The target is DNA-directed RNA polymerase III subunit RPC9 from Araneoidea, possibly a single domain of it: MHPDATDPYAQIKNELINRSGESSQQEIRKLLSGEELGSRKPSELLRNMKRHAESLNVDNKLMTKLFLQHLPSSVQTILAAVSDLTLDKAADIADRILEVSPSPIETFSVSNKKEQP

The starting design is a 69-residue minibinder: SAKDMNNLIERVLVALDLVRAGERRKAIRLIRRVLAITERMIKTEPKYRKALYPIKRHLKRILFRLENN

Backbone model:
């Protein structure tokens, strides 16, 4: 029952865990980046990302970066100009912009009605 | 200034709420006023131009749709 830091077997396991840790960060990025806005509101997408990230211990800075990447670049630029922006406020603003925008909203509406009732 | 930018964005959000609520005439009136403020800020607040131009573009497209449906 004595832990032995010089155990060669433990050293091999630690190396495998470290490589698995790098793969886990790439999987987190894939899972959260692989979520698409699609027909959903930005706030609904954020909710799903938070749910997936809860078990993965994703920090707020990474969550914010990944969430913003799903938004059109013009929306990202607008949000960058807002001081004291929280992630939930960013999602609310994005919801309101995209809901009334002629191009993205029409695209979302057509896809949403056909694909996800 | 950052305060002016936040105030502009809040006015934009109110205008978008009016569009969503179907308050077409109120939305048109507010969007025109917000566009005038946006265009003034493009001249007086060059460090915010990256955000001001997309705001102007979105509002102009919405206004066009409201006036020509």
């Amino acid at each position: 029952m004595h832990p032995d830091a010089t155990d060669p077997y433990a050293q091999i396991k630690n190396e495998l865990i470290n490589r698995s840790g790098e793969s886990s960060q790439q999987e987190i990025r894939k899972l959260l980046s692989g979520e698409e806005l699609g027909s959903r509101k930005p706030s609904e997408l954020l909710r799903n990302m938070k749910r997936h990230a809860e078990s993965l211990n994703v920090d707020n800075k990474l969550m914010t970066k990944l969430f913003l990447q799903h938004l059109p670049s013009s929306v990202q630029t607008i949000l960058a100009a807002v001081s004291d922006l929280t992630l939930d406020k960013a999602a609310d603003i994005a919801d309101r912009i995209l809901e009334v925008s002629p191009s993205p909203i029409e695209t979302f509406s057509v896809s949403n009605k056909k694909e996800q009732p | 200034s950052a305060k002016d930018m936040n105030n502009l964005i809040e006015r934009v959000l109110v205008a978008l709420d009016l569009v969503r609520a179907g308050e077409r005439r109120k939305a048109i009136r507010l969007i025109r006023r917000v566009l005038a403020i946006t265009e003034r800020m493009i001249k007086t607040e060059p460090k915010y131009r990256k955000a001001l131009y997309p705001i102007k573009r979105h509002l102009k497209r919405i206004l066009f749709r409201l006036e020509n449906n």

The binder's first and third helices lie against a mostly helical stretch of the target. This site offers nonpolar side chains (Ile78, Val82, Ile93, Ile97, Val100) among polar and charged ones (Ser74, Ser83, Arg96, Glu99). All structures here, and all verdicts on binding, come from computation rather than measurement. Each step makes its swaps in the template, the best binder so far, and residues numbered above 69 always belong to the target.

Step 1 changes aspartate 17 to phenylalanine and arginine 61 to alanine. Asp17 forms a salt bridge with the target's Arg96, while Arg61 has no steady partner. Would this variant improve on the template?

Prediction: No, a setback. No reliable bound structure emerges. An aromatic ring may sit poorly at this polar edge, but the two swaps cannot be judged separately.

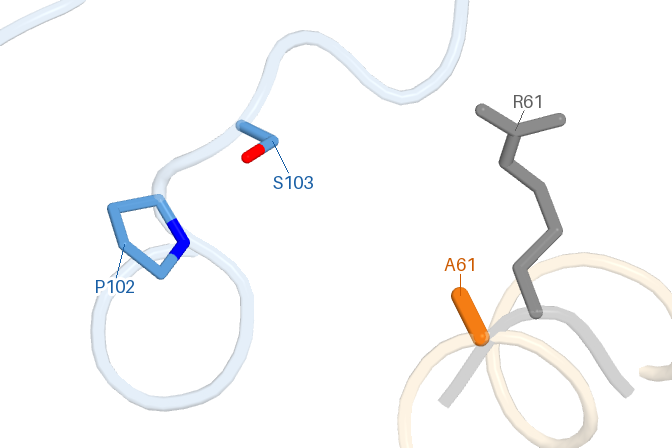
Arginine 61 to alanine near the target's Pro102 and Ser103, with the old side chain gray, the new one orange and target residues blue. Only one of the repeated predictions is pictured each time, with dashes for its possible hydrogen bonds; the text counts only contacts that most of the models share.

Step 2 changes valine 19 to alanine, histidine 58 to phenylalanine and isoleucine 62 to leucine. Val19 and Ile62 rest against Val100, and His58 hydrogen-bonds to Ser74. Is affinity expected to rise?

Prediction: No, a decrease is expected. The binder's placement becomes uncertain, and the contacts do not explain why.

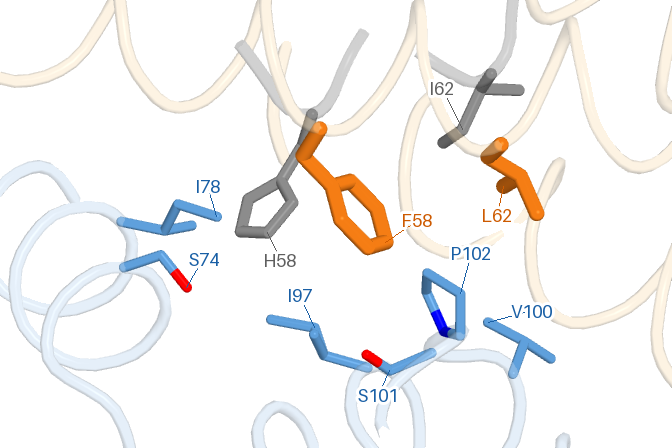
Histidine 58 to phenylalanine and isoleucine 62 to leucine, with the target's Ser74, Ile78, Ile97 and Val100.

Step 3 changes leucine 16 to lysine, alanine 51 to phenylalanine and proline 54 to glycine. Leu16 contacts Arg96, Ile97 and Val100; Ala51 grazes Thr77, Ile78 and Ala81; Pro54 meets Ser74 and Ile78. How would this binder fare?

Prediction: Likely worse than the template, with no dependable docking. Lysine may bring an unwelcome charge near Arg96, and glycine tends to loosen a helix.

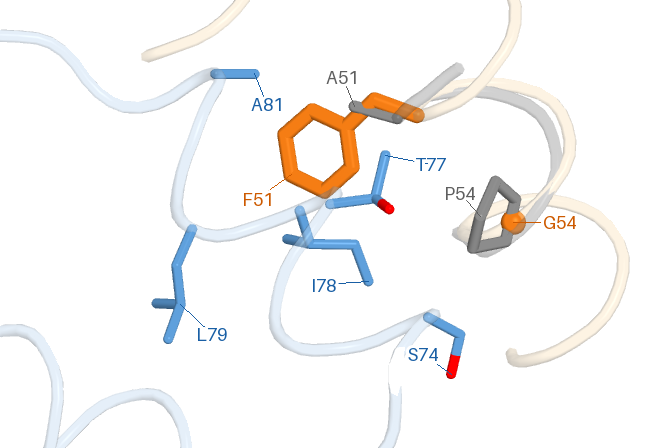
Alanine 51 to phenylalanine and proline 54 to glycine, overlaid on the template's pose by the target's Ser74, Thr77, Ile78 and Ala81.

Step 4 changes methionine 5 to leucine, lysine 50 to arginine and arginine 65 to phenylalanine. Met5 leans on Ala81, Lys50 brushes Thr77, and Arg65 hydrogen-bonds to the Val100 backbone. Would adopting these swaps help?

Prediction: No, a large setback, and the binding arrangement is unresolved. Phenylalanine's ring cannot donate Arg65's hydrogen bond, which may contribute.

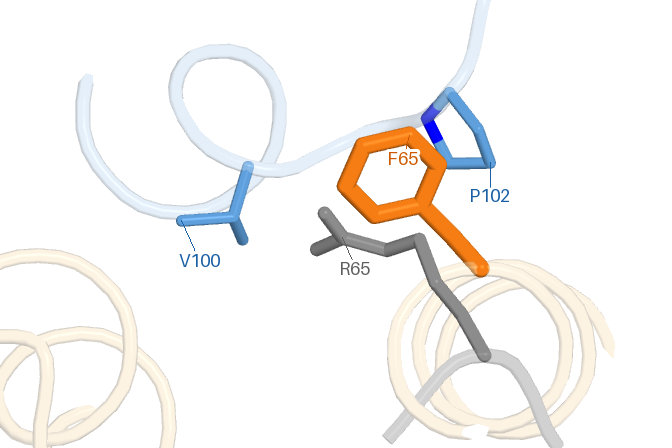
Arginine 65 to phenylalanine beside the target's Val100 and Pro102.

Step 5 changes valine 19 to phenylalanine and alanine 51 to glycine. Val19 contacts Val100, and Ala51 sits lightly by Thr77, Ile78 and Ala81. Should we expect tighter binding?

Prediction: No, a steep decrease is expected. The model finds no convincing fit. The ring could crowd Val100, or glycine could weaken the binder's third helix.

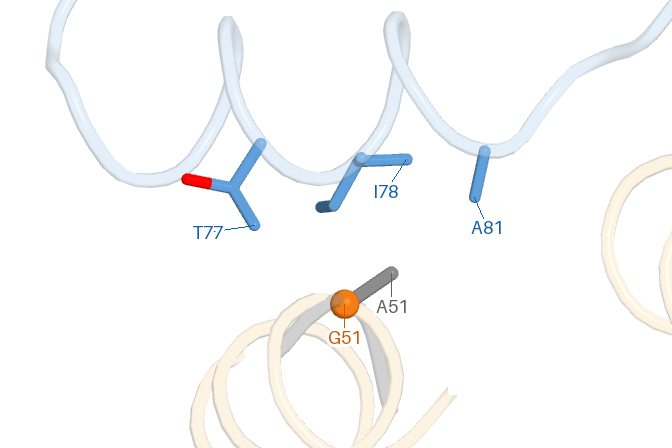
Alanine 51 to glycine, overlaid on the template's pose by the target's Thr77, Ile78 and Ala81.

Step 6 changes asparagine 6 to alanine, leucine 13 to methionine and aspartate 17 to glutamate. Asn6 hydrogen-bonds to Ser83, Leu13 lies against Ile93 and Arg96, and Asp17 pairs with Arg96. How would the variant compare?

Prediction: Likely worse, with its position on the target in doubt. Alanine gives up Asn6's hydrogen bonding, and methionine may fit less snugly than leucine.

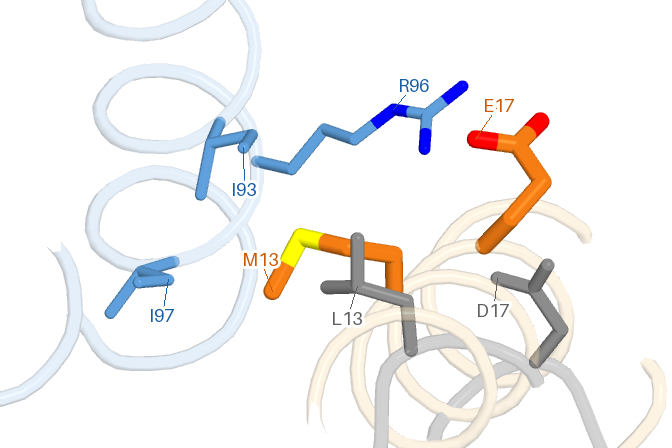
Leucine 13 to methionine and aspartate 17 to glutamate, with the target's Ile93, Arg96 and Ile97.

Step 7 changes aspartate 17 to glutamine and arginine 20 to lysine. The old residues form salt bridges with Arg96 and Glu99, respectively. Would this make a better template?

Prediction: Yes, a large improvement, and both swaps carry forward. Lys20 keeps the packing and salt bridge with Glu99, Gln17 has no steady partner, and the binder's Tyr48 now reaches Ala81. The Arg96 bridge appears dispensable here. The binder may seat itself better overall, though the contacts hardly explain so big a gain.

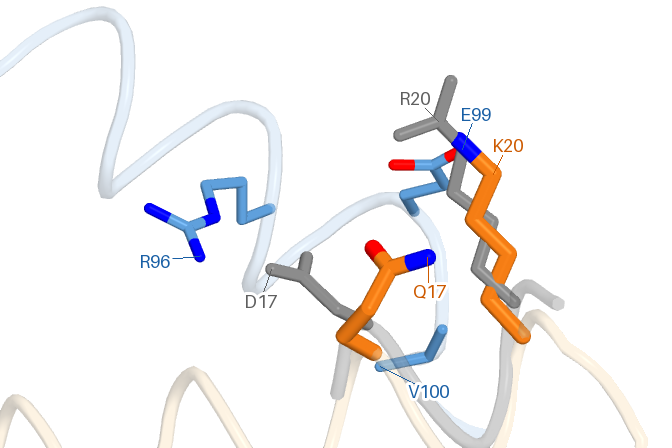
Arginine 20 to lysine and aspartate 17 to glutamine, with the target's Arg96, Glu99 and Val100.

Step 8 changes alanine 2 to glutamate, isoleucine 55 to threonine and arginine 65 to lysine. Ala2 skims Ser83, Ile55 presses on Ile78, and Arg65 now pairs with Glu106. Is an increase in affinity expected?

Prediction: No, a sharp decrease, with no trustworthy complex. Threonine offers Ile78 less nonpolar surface, and lysine keeps arginine's charge but has fewer ways to hydrogen-bond. Either could matter.

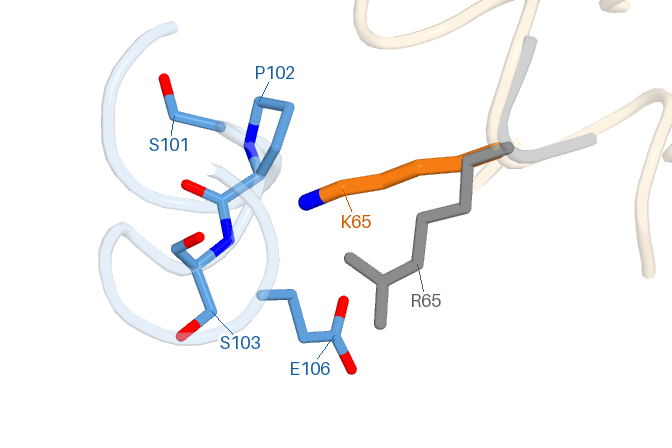
Arginine 65 to lysine, overlaid on the template's pose by the target's Ser101, Pro102, Ser103 and Glu106.

Step 9 changes leucine 13 to alanine, alanine 51 to leucine and proline 54 to lysine. Leu13 covers Ile93 and Arg96, while Ala51 and Pro54 face the helix carrying Ile78. How would the binder do with these?

Prediction: Likely far worse, and no clear binding mode remains. The swaps may leave a gap over Ile93 while crowding the surface around Ile78.

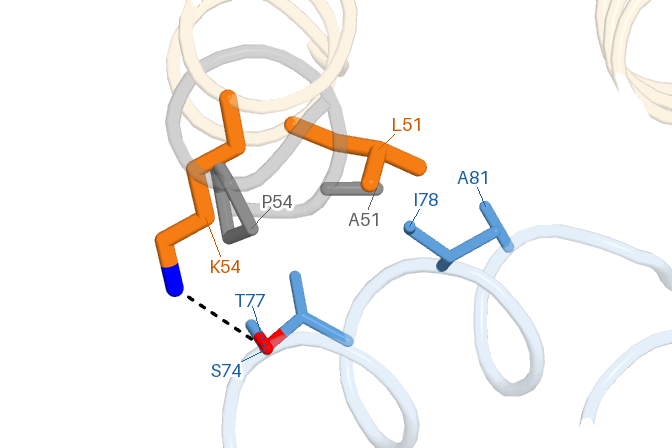
Proline 54 to lysine and alanine 51 to leucine, with the target's Ser74, Thr77, Ile78 and Ala81.

Step 10 changes isoleucine 9 to leucine and arginine 57 to glutamate. Ile9 nestles against Val82, and Arg57 only grazes Ser74. Would this pair be an advance?

Prediction: No, a major setback that leaves the docking uncertain. Isoleucine's branching may suit Val82, or the charge reversal may disturb the binder, but neither cause is isolated.

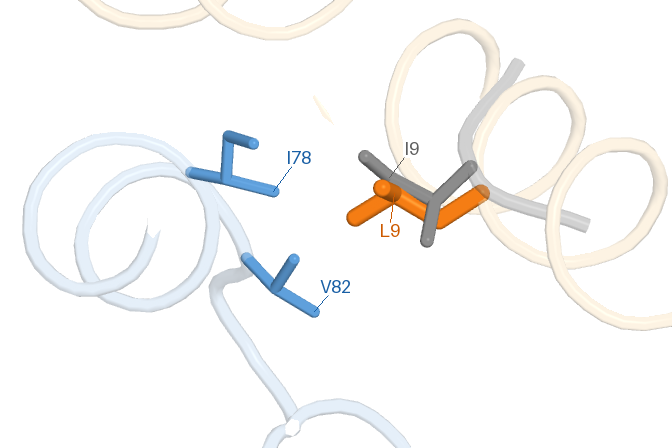
Isoleucine 9 to leucine beside the target's Ile78 and Val82.

Step 11 changes leucine 13 to phenylalanine, leucine 16 to valine and alanine 51 to serine. Leu13 contacts Ile93 and Arg96, Leu16 contacts Ile97 and Val100, and Ala51 lies just within reach of Thr77, Ile78 and Ala81. Is binding expected to strengthen?

Prediction: No, it is expected to weaken greatly, with no settled fit. Phenylalanine may be too bulky at 13, and both valine and serine favor helices less than the residues they replace.

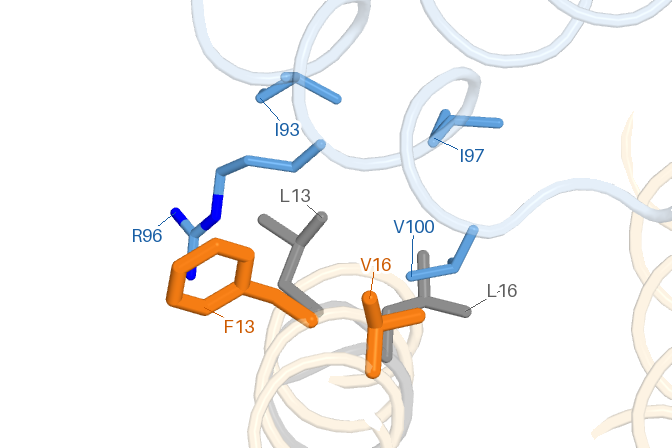
Leucine 16 to valine and leucine 13 to phenylalanine, overlaid on the template's pose by the target's Ile93, Arg96, Ile97 and Val100.

Step 12 changes leucine 16 to phenylalanine, lysine 50 to arginine and isoleucine 62 to leucine. Leu16 meets Ile97 and Val100, Lys50 makes a backbone hydrogen bond with Thr77, and Ile62 brushes Val100. Where would this variant stand?

Prediction: Likely far below the template. It cannot be placed reliably, perhaps because position 16 lacks room for a ring.

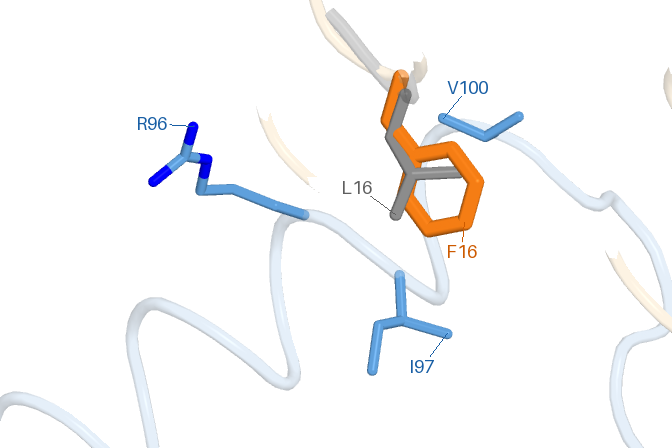
Leucine 16 to phenylalanine, with the target's Arg96, Ile97 and Val100.

Step 13 changes leucine 16 to alanine, histidine 58 to phenylalanine and isoleucine 62 to leucine. Leu16 rests on Ile97 and Val100, while His58 has only slight contact with Ser74 and Ile78, as does Ile62 with Val100. Would we gain by switching?

Prediction: Yes, an improvement, and this becomes the template. Ala16 only skims Arg96 and Val100, while Phe58 takes over the packing against Ile97 and Val100. Leu62 settles onto Val100, and the binder's Ile9 gains Ile78. Shrinking residue 16 plausibly makes room for the ring. That could explain why the same swaps at 58 and 62 fared poorly alongside Leu16 in step 2, though that background differs in other ways too.

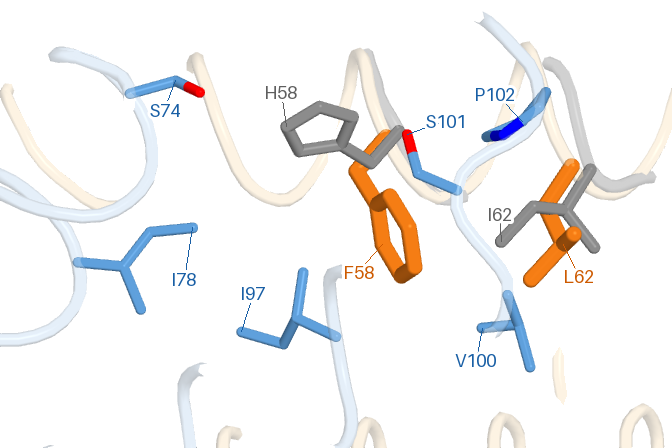
Histidine 58 to phenylalanine and isoleucine 62 to leucine, with the target's Ser74, Ile78, Ile97 and Val100.

Step 14 changes leucine 13 to methionine, isoleucine 55 to glutamine and leucine 62 to methionine. The old side chains lie against Ile93 and Arg96, Ile78, and Val100, respectively. Is higher affinity expected?

Prediction: No, much lower, and the complex is poorly defined. Glutamine puts a polar group against nonpolar Ile78, and flexible methionines may replace the leucines imperfectly.

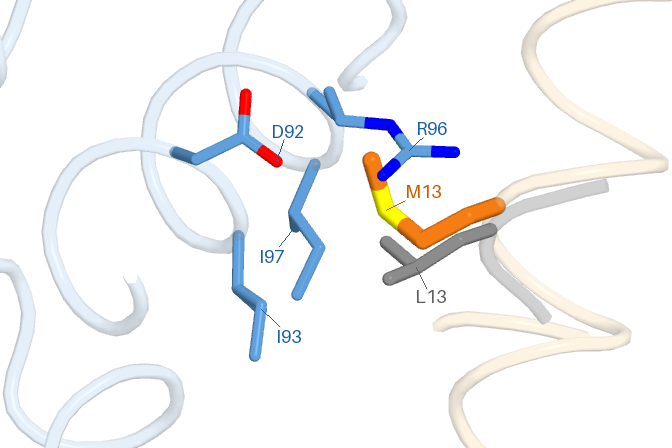
Leucine 13 to methionine, overlaid on the template's pose by the target's Asp92, Ile93, Arg96 and Ile97.

Step 15 changes asparagine 6 to aspartate, phenylalanine 58 to histidine and leucine 62 to valine. Asn6 hydrogen-bonds to Ser83, Phe58 spans Ile97 and Val100, and Leu62 touches Val100. How would this binder perform?

Prediction: Likely worse. Asp6 keeps the hydrogen bonds and also packs against Ser83, Val62 still meets Val100, and Ala16 now rests there too. His58, however, reaches Ile97 alone, suggesting that a smaller, more polar ring covers this nonpolar patch less well.

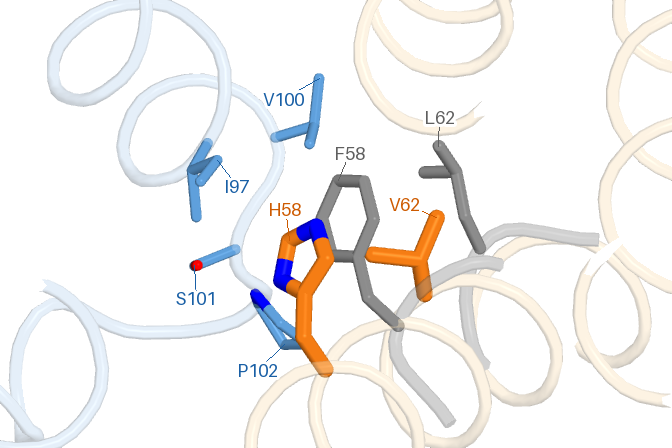
Phenylalanine 58 to histidine and leucine 62 to valine, with the target's Ile97, Val100, Ser101 and Pro102.

Step 16 changes leucine 13 to arginine, alanine 51 to serine and leucine 62 to glutamate. Leu13 contacts Ile93 and Arg96, Ala51 grazes Thr77, Ile78 and Ala81, and Leu62 contacts Val100. Would these swaps improve our binder?

Prediction: No, a severe setback, without a credible bound arrangement. Burying charges against nonpolar residues is probably costly, and Arg13 could also repel Arg96.

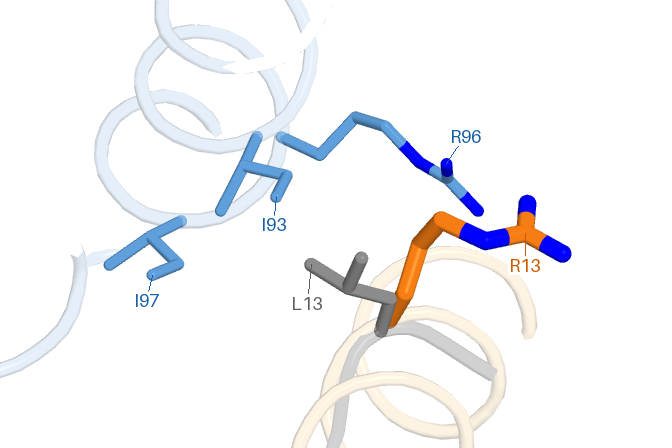
Leucine 13 to arginine, overlaid on the template's pose by the target's Ile93, Arg96 and Ile97.

Step 17 changes glutamine 17 to aspartate, valine 19 to alanine and proline 54 to alanine. Gln17 has no steady partner, Val19 meets Val100, and Pro54 meets Ser74 and Ile78. Is affinity expected to grow?

Prediction: Yes, an increase is expected, and all three swaps are kept. Asp17 restores the Arg96 salt bridge, Ala19 only brushes Val100, and Ala54 lies against Thr77 and Ile78. The binder's Ala51 now packs against Thr77, and its Arg65 bonds to the Ser101 backbone. Its Lys20 loses the Glu99 bridge and approaches the target's like-charged Lys41. Replacing proline may let the third helix sit closer, though no single swap can be credited.

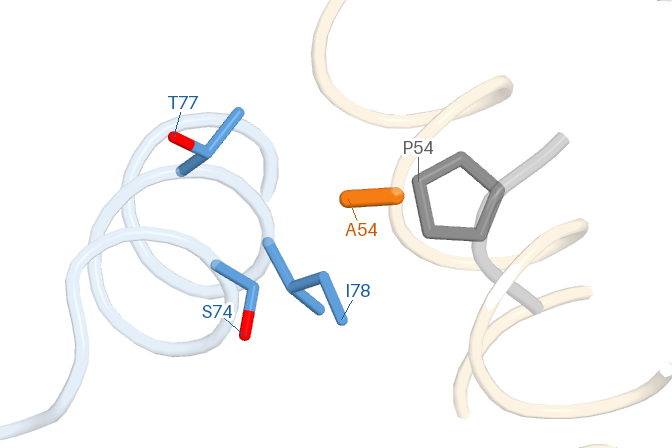
Proline 54 to alanine, with the target's Ser74, Thr77 and Ile78.

Step 18 changes alanine 51 to lysine and arginine 65 to glutamate. Ala51 rests on Thr77, while Arg65 bonds to the backbone of Val100 and Ser101 and lies against Pro102. How would this variant fare?

Prediction: Likely far worse, with no secure placement. Glutamate cannot donate hydrogen bonds to backbone carbonyls, and lysine may crowd Thr77.

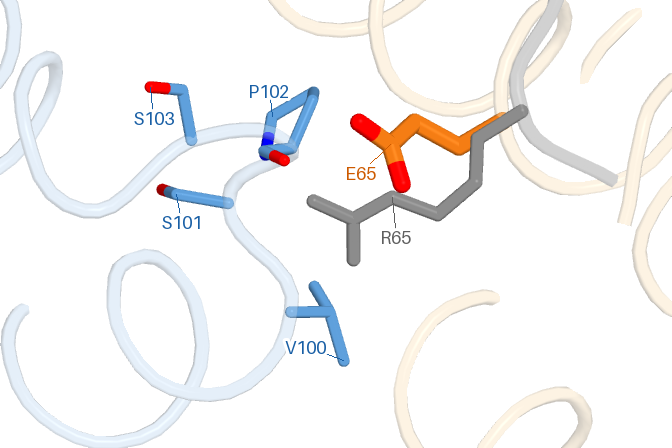
Arginine 65 to glutamate, overlaid on the template's pose by the target's Val100, Ser101, Pro102 and Ser103.

The best design comes from step 17 and is predicted to bind far better than the start: SAKDMNNLIERVLVAADLAKAGERRKAIRLIRRVLAITERMIKTEPKYRKALYAIKRFLKRLLFRLENN

Its confidently modelled complex differs from the start in the binder's Ala16, Ala19, Lys20, Ala54, Phe58 and Leu62.

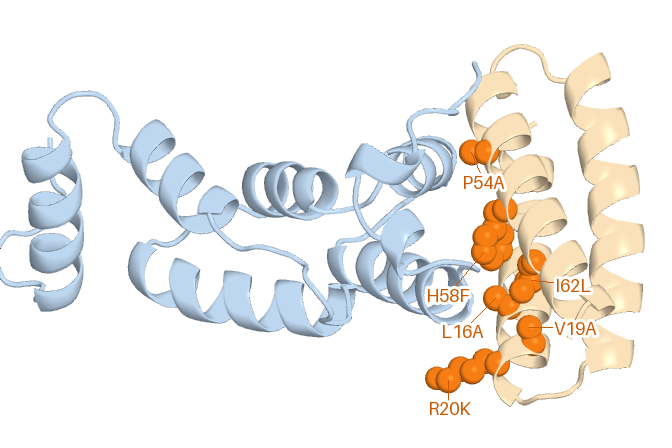
The final complex, with the target pale blue, the binder pale orange and side chains that differ from the start as orange spheres.

Because the swaps come in groups, advice on any one position is an inference. The predictions favor a nonpolar center on the binder: Ile9 against Ile78 and Val82, Leu13 against Ile93, Arg96 and Ile97, Ile55 against Ile78, Phe58 across Ile97 and Val100, and Leu62 on Val100. Around these they favor alanine, at 16 and 19 on the first helix and at 51 and 54 facing Thr77.

At the rim they favor Asn6 bonding to the Ser83 backbone and Arg65 to the backbone of Val100 and Ser101. The binder's Tyr48 adds packing on Ala81, and its Lys20 on Glu99. Salt bridges from Asp17 to Arg96 and from Arg61 to Glu106 complete the modelled interface, although position 17 also tolerates glutamine. The predictions argue against polar or charged side chains at 13, 55 and 62, bulk at 16, 19, 51 and 54, glycine in the third helix, and replacing Leu13 or Arg65.